A minibinder on the helices and loops of a PaREP1 family protein

The surface covered by the binder lies on a PaREP1 family protein from Pyrodictiaceae. It combines an N-terminal loop with a helical face where aliphatic and aromatic side chains sit among charged ones. The binder has 82 residues.

Target sequence: MGGLELNTLEKPLPKLVKDPAGYASTRLLEALLESILALEFLEKGYTRNAAGKAFQAWKALTAAILALELPRLESLLKSERERKWVKEKGILRTPTSRLLALASLLEKLGYEHFRAYTHVALNLHEYQYHGPDPDMELSRYRSRAEAVEDIERLIKVIVRHVERLGNKLGEKHTSEHKEALEHLRKRLEKIHN

Starting binder sequence: MSKEEKRKYLEKLLSRLEKFEREGSLSASVFLVMIEVVKRLAEDGEKIVAKKSEEFLKNGDGEIKEAAKRFKKAVEEALKNV

The predicted pose of the binder on its target:
């Protein structure tokens, strides 16, 4: 039955300023594990919970990429106030009200369509709280099936980003990342059939 | 499973639920491991633990704290009978 040491992500987060790559590595693993949990909830039929976990995975991915791109991000930002805010709040908190602004920064750095997918993540955040809404007053999703489709789509995009970022992480792309990616790839392939 | 392995699983669940009570949340890795541990316990006949786990996983909002208490109680009762 193997060992039960169950606390890979229970260690303190690396400090962003001292170890940006370590911070990013931890948040990428978080994004992958949140994505797996979202698929577990989908299998159980808990689509609101799944949407919430997909949203959390997207926030973790956003924070990880910003951390990895911090030198380029600092060059992009024109004021010290903006640079300070990003390092002290934007990356660490990824506040929902500023998520599109953070995504726009990533698009300027070449992360194509990041803002569009951030809109998808925000729609899933609404669905988490409101569920399906035939009149689309409180949620963009009229049915559970529509939300499930976007959950799966967002997770595919998360996997794609983590795969492409693997080379930037070097040794910080651990066996845990590789195992989570393999798990996600297998589950997502079955969905298309 | 052996009695010793079962006790280890139940103690890990208890520890995680105590952490949830203190902090109000659990990480995704902890949730995934809890799901797997509960599967093993259910296969070994711990039906009440499995039922309360599903209630905890399924619920939202304010009921999750009460579901966690019921899940914890089921784990504690199962430990008494190991």
């Amino acid at each position: 039955m193997g060992g039960l040491e169950l606390n890979t992500l229970e260690k303190p987060l690396p400090k962003l300023v001292k170890d940006p790559a370590g911070y990013a590595s931890t948040r990428l693993l978080e994004a992958l594990l949140e994505s797996i949990l979202a698929l577990e909830f989908l299998e159980k039929g808990y689509t609101r919970n799944a949407a919430g976990k997909a949203f959390q995975a997207w926030k973790a991915l956003t924070a990880a990429i910003l951390a990895l791109e911090l030198p380029r991000l600092e060059s992009l930002l024109k004021s010290e106030r903006e640079r300070k805010w990003v390092k002290e709040k934007g990356i660490l908190r990824t506040p929902t009200s500023r998520l599109l602004a953070l995504a726009s920064l990533l698009e300027k750095l070449g992360y194509e369509h990041f803002r569009a997918y951030t809109h998808v993540a925000l729609n899933l955040h609404e669905y988490q709280y409101h569920g399906p809404d035939p009149d689309m007053e409180l949620s963009r999703y009229r049915s559970r099936a529509e939300a499930v489709e976007d959950i799966e789509r967002l997770i595919k995009v998360i996997v794609r980003h983590v795969e492409r970022l693997g080379n930037k992480l070097g040794e910080k792309h651990t066996s845990e990342h590789k195992e989570a990616l393999e798990h996600l790839r297998k589950r997502l392939e079955k969905i298309h059939n | 499973m052996s009695k010793e392995e079962k006790r280890k699983y139940l103690e890990k669940l208890l520890s995680r639920l105590e952490k949830f009570e203190r902090e109000g949340s659990l990480s995704a890795s902890v949730f995934l491991v809890m799901i797997e541990v509960v599967k093993r316990l259910a296969e070994d006949g711990e039906k009440i633990v499995a039922k309360k786990s599903e209630e905890f996983l399924k619920n939202g909002d304010g009921e999750i704290k009460e579901a966690a208490k019921r899940f914890k109680k089921a784990v504690e009762e199962a430990l008494k009978n190991v």

All structures here are computed, and every effect on binding is a prediction drawn from them, not a measurement. Each step is compared with the parent, the best design up to that point.

The first step combines L32E in binder helix 2 with K58N in helix 3, and the predicted interaction is weakened. Neither parent nor variant can be placed reliably on the target, so contacts offer no explanation. One edit puts a charge in place of a hydrophobic side chain and the other removes a charge. Neither is kept.

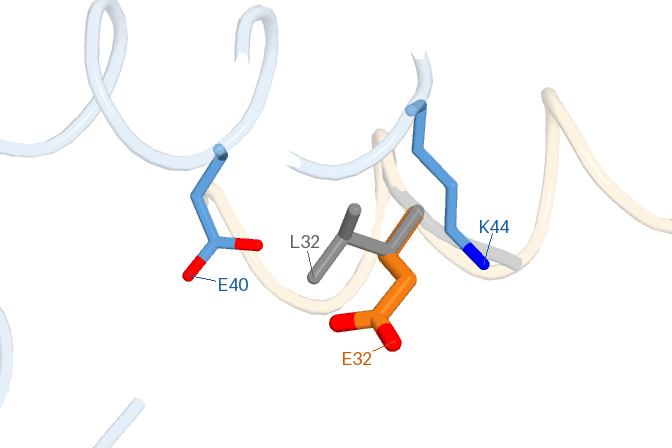
L32E near target Glu40 and Lys44, with the parent laid onto the variant's pose; the old side chain is gray, the new one orange and target residues blue. Here and below, any dashes link polar atoms that lie close in one sampled model; some don't hold up in repeat predictions, and the text doesn't count them.

Upon L32I alone, the complex is predicted to form less readily. The pose remains uncertain, but since isoleucine keeps leucine's size and branches closer to the backbone, shape or helix preference may matter here. The parent stands.

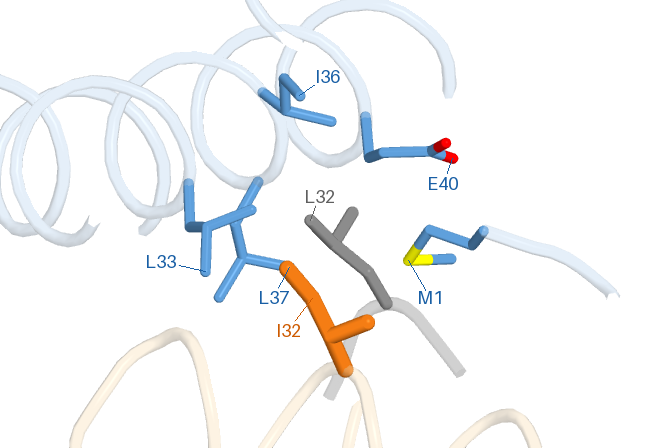
L32I with target Met1, Leu33, Ile36, Leu37 and Glu40.

F31Q with L32F likely makes a looser binder than the parent, according to the models. The pair shifts an aromatic ring one place along helix 2 and leaves a polar amide behind. Without a dependable pose, no contact accounts for the loss, and both edits are dropped.

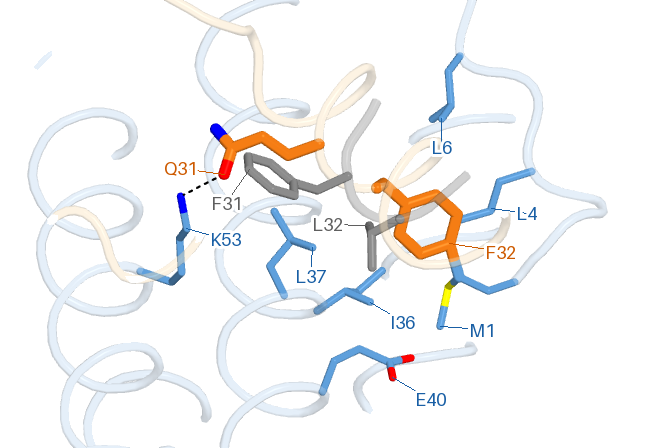
F31Q and L32F with target residues including Leu4, Leu6, Ile36 and Leu37.

Y9K, in binder helix 1, weakens predicted binding. A flexible, charged chain replaces a broad aromatic ring, but the binder's placement is again too doubtful to show what this costs. The binder keeps Tyr9.

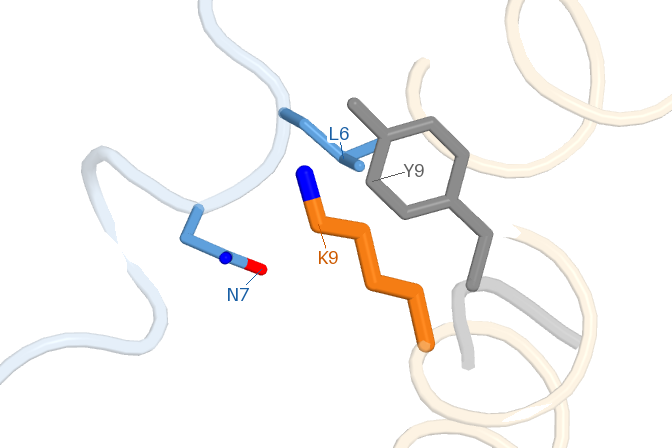
Y9K near target Leu6 and Asn7, with the parent laid onto the variant's pose.

Set against the parent, K12F in helix 1 is predicted to bind better. The binder now takes a defined pose, with its Phe12 resting against Leu6 of the target's N-terminal loop. A ring plausibly covers that leucine better than a charged lysine can. This variant becomes the parent.

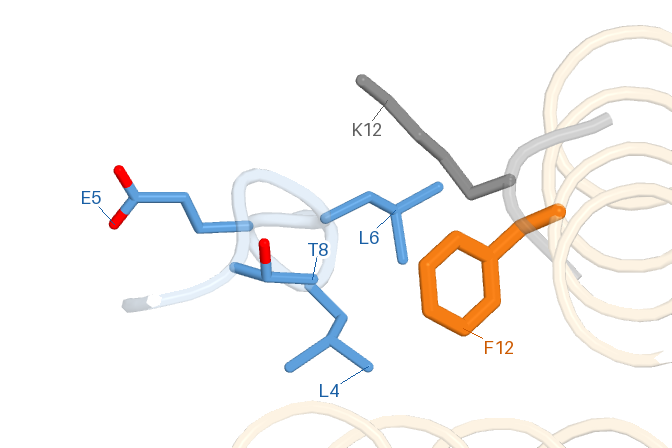
K12F with target Leu4, Glu5, Leu6 and Thr8.

In the models, E5R with L57I appears to compromise binding. In the parent, Glu5 of helix 1 only grazes target Gly3, whereas Leu57 of helix 3 lies against target Phe41 and hydrogen-bonds through its backbone to target Asn49. The variant has no reliable pose and is dropped. The larger role of binder Leu57 makes L57I the likelier cause, although the charge reversal may contribute.

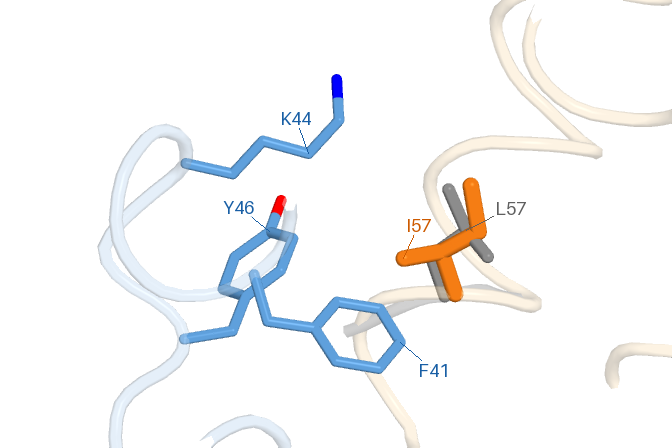
L57I with target Phe41, Lys44 and Tyr46.

In the D61P variant, the predicted interaction is strengthened. Asp61, in a binder loop, hardly reaches target Arg48, while proline settles against target Gln128 and Tyr129. Binder Lys19 also gains a salt bridge to target Glu10, and binder Leu57 reaches target Tyr46. Proline may both stiffen the loop and offer a nonpolar face to the target's Tyr129. The edit is carried forward.

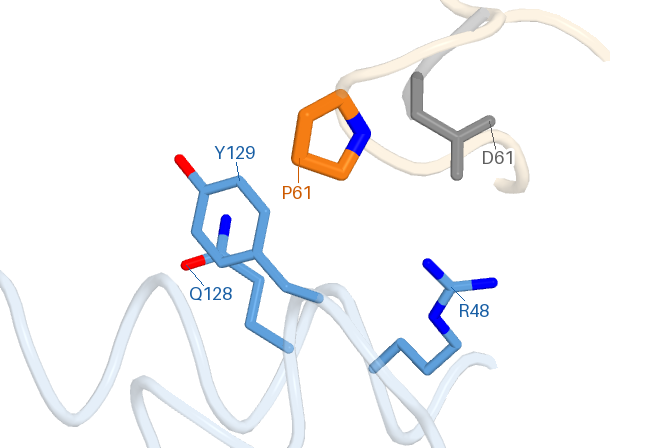
D61P with target Arg48, Gln128 and Tyr129.

With F31Y and R40V, both in helix 2, the complex is predicted to form far less readily. The parent's Phe31 contacts target Leu37 and its Arg40 lies along target Leu4, but the variant cannot be placed with confidence. Valine lacks arginine's reach and suits a helix less well, while tyrosine adds a hydroxyl beside a nonpolar contact. This step does not separate those effects, and the parent stands.

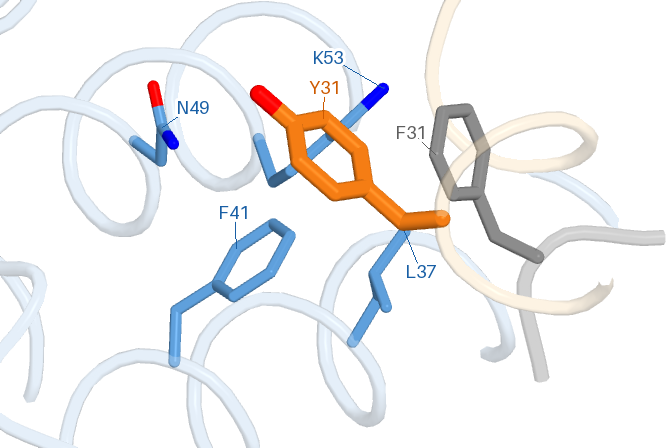
F31Y near target Leu37, Phe41, Asn49 and Lys53, with the variant laid onto the parent's pose.

F12I with E54D is expected to give a much looser binder. Binder Ile12 still meets target Leu6. In helix 3, the shorter Asp54 keeps the salt bridge to target Lys44 but loses glutamate's hydrogen bond to target Tyr46. Binder Tyr9 leaves target Leu6 and binder Ser27 leaves target Glu10, which gains a salt bridge with binder Arg16. The missing ring, the shortened acid or both may be responsible, and neither edit is kept.

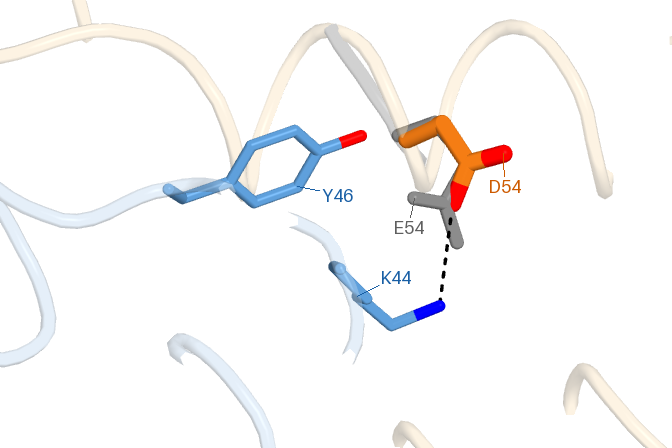
E54D with target Lys44 and Tyr46.

S29K with F31Y, both in helix 2, strengthens predicted binding. Where binder Ser29 only brushes target Leu33, lysine extends along target Leu9 and Leu33 and forms a salt bridge with target Glu176. Binder Tyr31 meets target Leu37 just as phenylalanine does. Elsewhere, binder Phe12 gains target Leu9, binder Tyr9 loses target Leu6, and target Glu10 trades binder Ser27 for new contacts with binder Arg16 and Lys19. The contacts point to the lysine, though no variant isolates it. Both edits are carried forward, and the tolerance of tyrosine here suggests that R40V was the costly edit in the earlier pair.

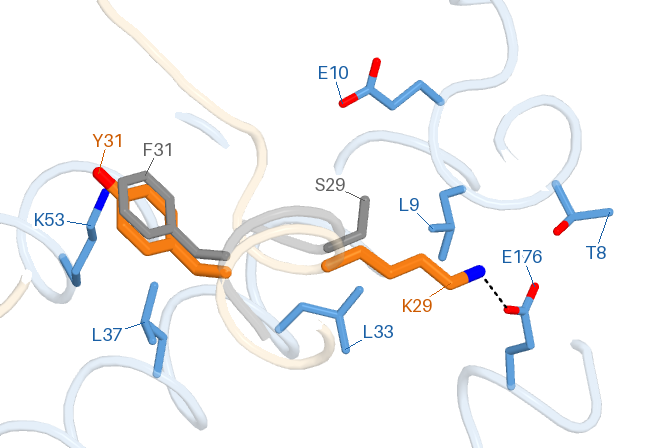
S29K and F31Y with target residues including Leu9, Leu33, Leu37 and Glu176.

Compared with this parent, F12W with N59A has better predicted binding. Binder Trp12 keeps contact with target Leu6 and adds a hydrogen bond to its backbone, something a phenyl ring cannot offer, while giving up target Leu4 and Leu9. In the binder loop, Ala59 preserves the backbone hydrogen bond to target Asn49. Binder Lys8 and Tyr9 close in on target Leu6 and binder Val33 on target Thr8, while binder Arg16 and Lys19 lose contacts with target Glu10. A closer fit to the target's N-terminal loop may explain the gain, but the credit belongs to the pair, and both are kept.

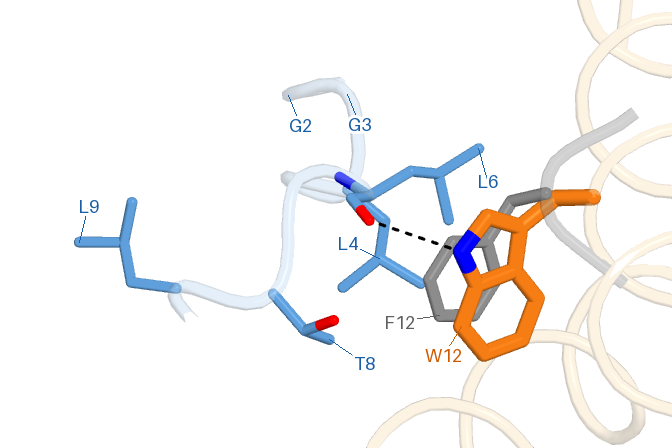
F12W with target Gly2, Gly3, Leu4, Leu6, Thr8 and Leu9.

V33F with K58W appears to compromise modelled binding severely. In helix 2, the new Phe33 meets target Leu9, whereas valine meets Thr8. In helix 3, Lys58 contacts target Tyr46 and bonds through its backbone to target Asn49; tryptophan spreads over target Glu40, Phe41, Lys44 and Tyr46 but loses that bond. The hydrogen bonds of binder Trp12 and Glu54 also vanish, as does the contact of binder Leu57 with target Phe41. The added bulk seems to displace well-fitted neighbours, and both edits are dropped.

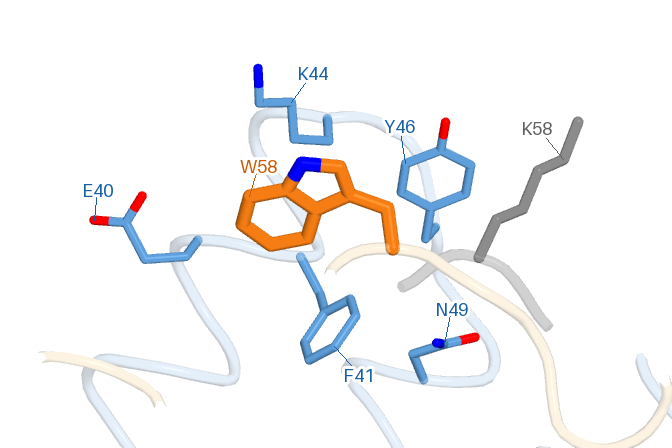
K58W with target Glu40, Phe41, Lys44, Tyr46 and Asn49.

In the L32M variant, the computed interaction is weakened. Binder Leu32 sits against target Ile36 and Leu37, whereas methionine shifts to target Leu33 and Ile36. Farther away, binder Glu54 loses its bonds to target Lys44 and Tyr46, and binder Lys58 its backbone bond to target Asn49. Leucine's shape may help seat the binder so that helix 3 can make these bonds. Leucine stays.

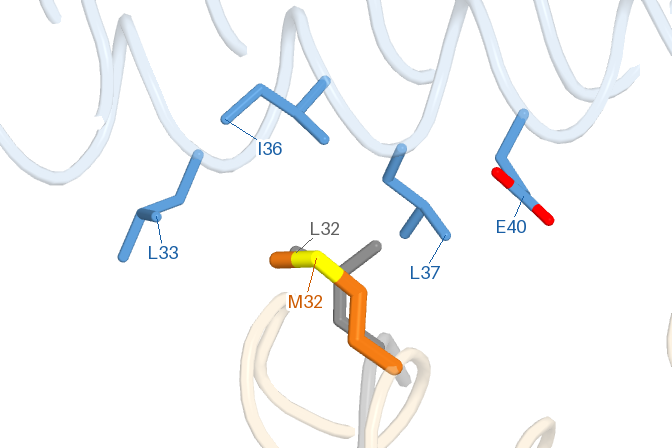
L32M with target Leu33, Ile36, Leu37 and Glu40.

Upon W12I and L32F together, the complex is expected to form less readily. Binder Phe32 adds target Leu4 and Leu33 to leucine's contacts, but binder Ile12 scarcely reaches target Leu6 and cannot make tryptophan's hydrogen bond. Binder Lys8 and Val33 also withdraw from the target loop, and binder Arg40 loses its bond to the backbone of target Gly2. A poorer fit to that loop is a plausible cause, though either edit could contribute. The parent stands.

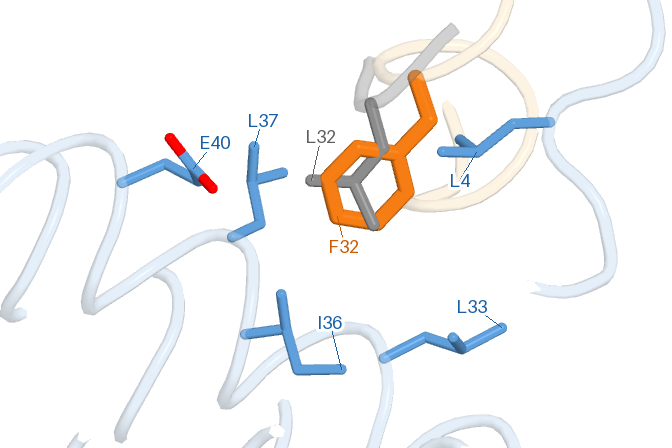
L32F with target Leu4, Leu33, Ile36, Leu37 and Glu40.

V37L with R40E, in helix 2, is predicted to make the binder neither appreciably tighter nor looser. Both parent residues contact target Leu4, and Arg40 also bonds to the backbone of target Gly2. In the variant, binder Leu37 has no lasting partner and binder Glu40 only skims target Met1. Binder Trp12 loses its hydrogen bond, but it and binder Lys29 gain target Leu9, and binder Arg16 pairs with target Glu10. These gains may offset the losses. The edits are not carried forward.

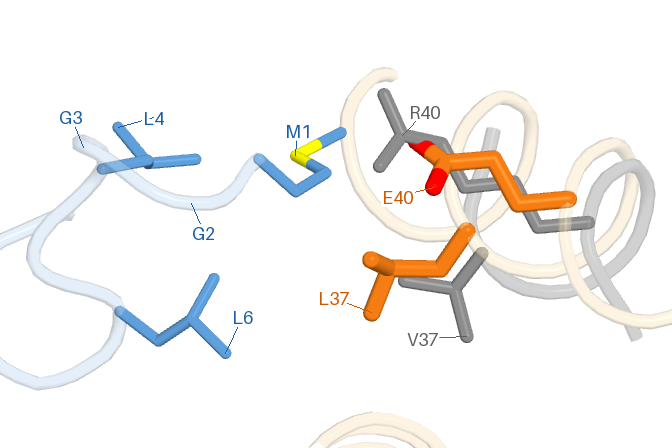
V37L and R40E with target Met1, Gly2, Gly3, Leu4 and Leu6.

The best design of the series carries K12W, S29K, F31Y, N59A and D61P. It is predicted to bind far better than the start, through a confidently modelled interface.

Final binder sequence: MSKEEKRKYLEWLLSRLEKFEREGSLSAKVYLVMIEVVKRLAEDGEKIVAKKSEEFLKAGPGEIKEAAKRFKKAVEEALKNV

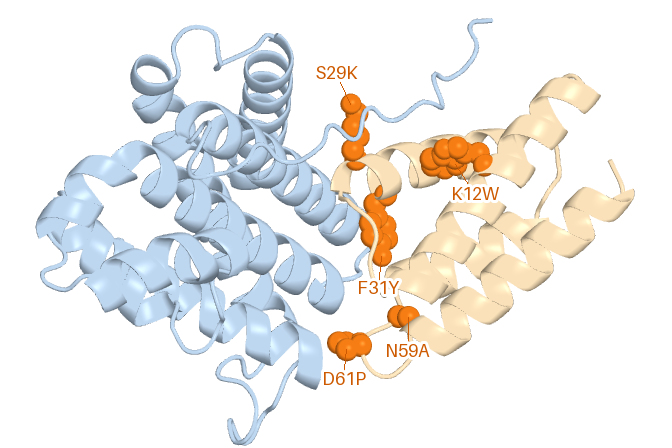
The whole final complex, with the target pale blue, the binder pale orange and side chains that differ from the start as orange spheres.

The predictions favor a binder that holds the target's N-terminal loop and helical face together. At the loop, they favor an aromatic residue at binder position 12 against target Leu6, with tryptophan able to bond to the backbone as well, supported by binder Tyr9. On the helical face, they favor leucine at binder position 32 against target Ile36 and Leu37, an aromatic ring beside it at 31, and a lysine at 29 that reaches target Glu176. Around target Phe41, Lys44, Tyr46 and Asn49, the favored binder has a glutamate at 54, a leucine at 57 and backbone hydrogen bonds from 57 to 59, followed by a proline at 61 against target Tyr129.

The predictions disfavor replacing binder Leu32, even with isoleucine or methionine, and putting lysine at binder position 9 or 12. On the weaker evidence of paired edits, they also disfavor isoleucine at 12 or 57, aspartate at 54, large rings at 33 and 58, and valine at 40, although glutamate is tolerated there alongside V37L. A side chain that covers more of this target brings no predicted gain in these variants when hydrogen bonds elsewhere in the interface are lost.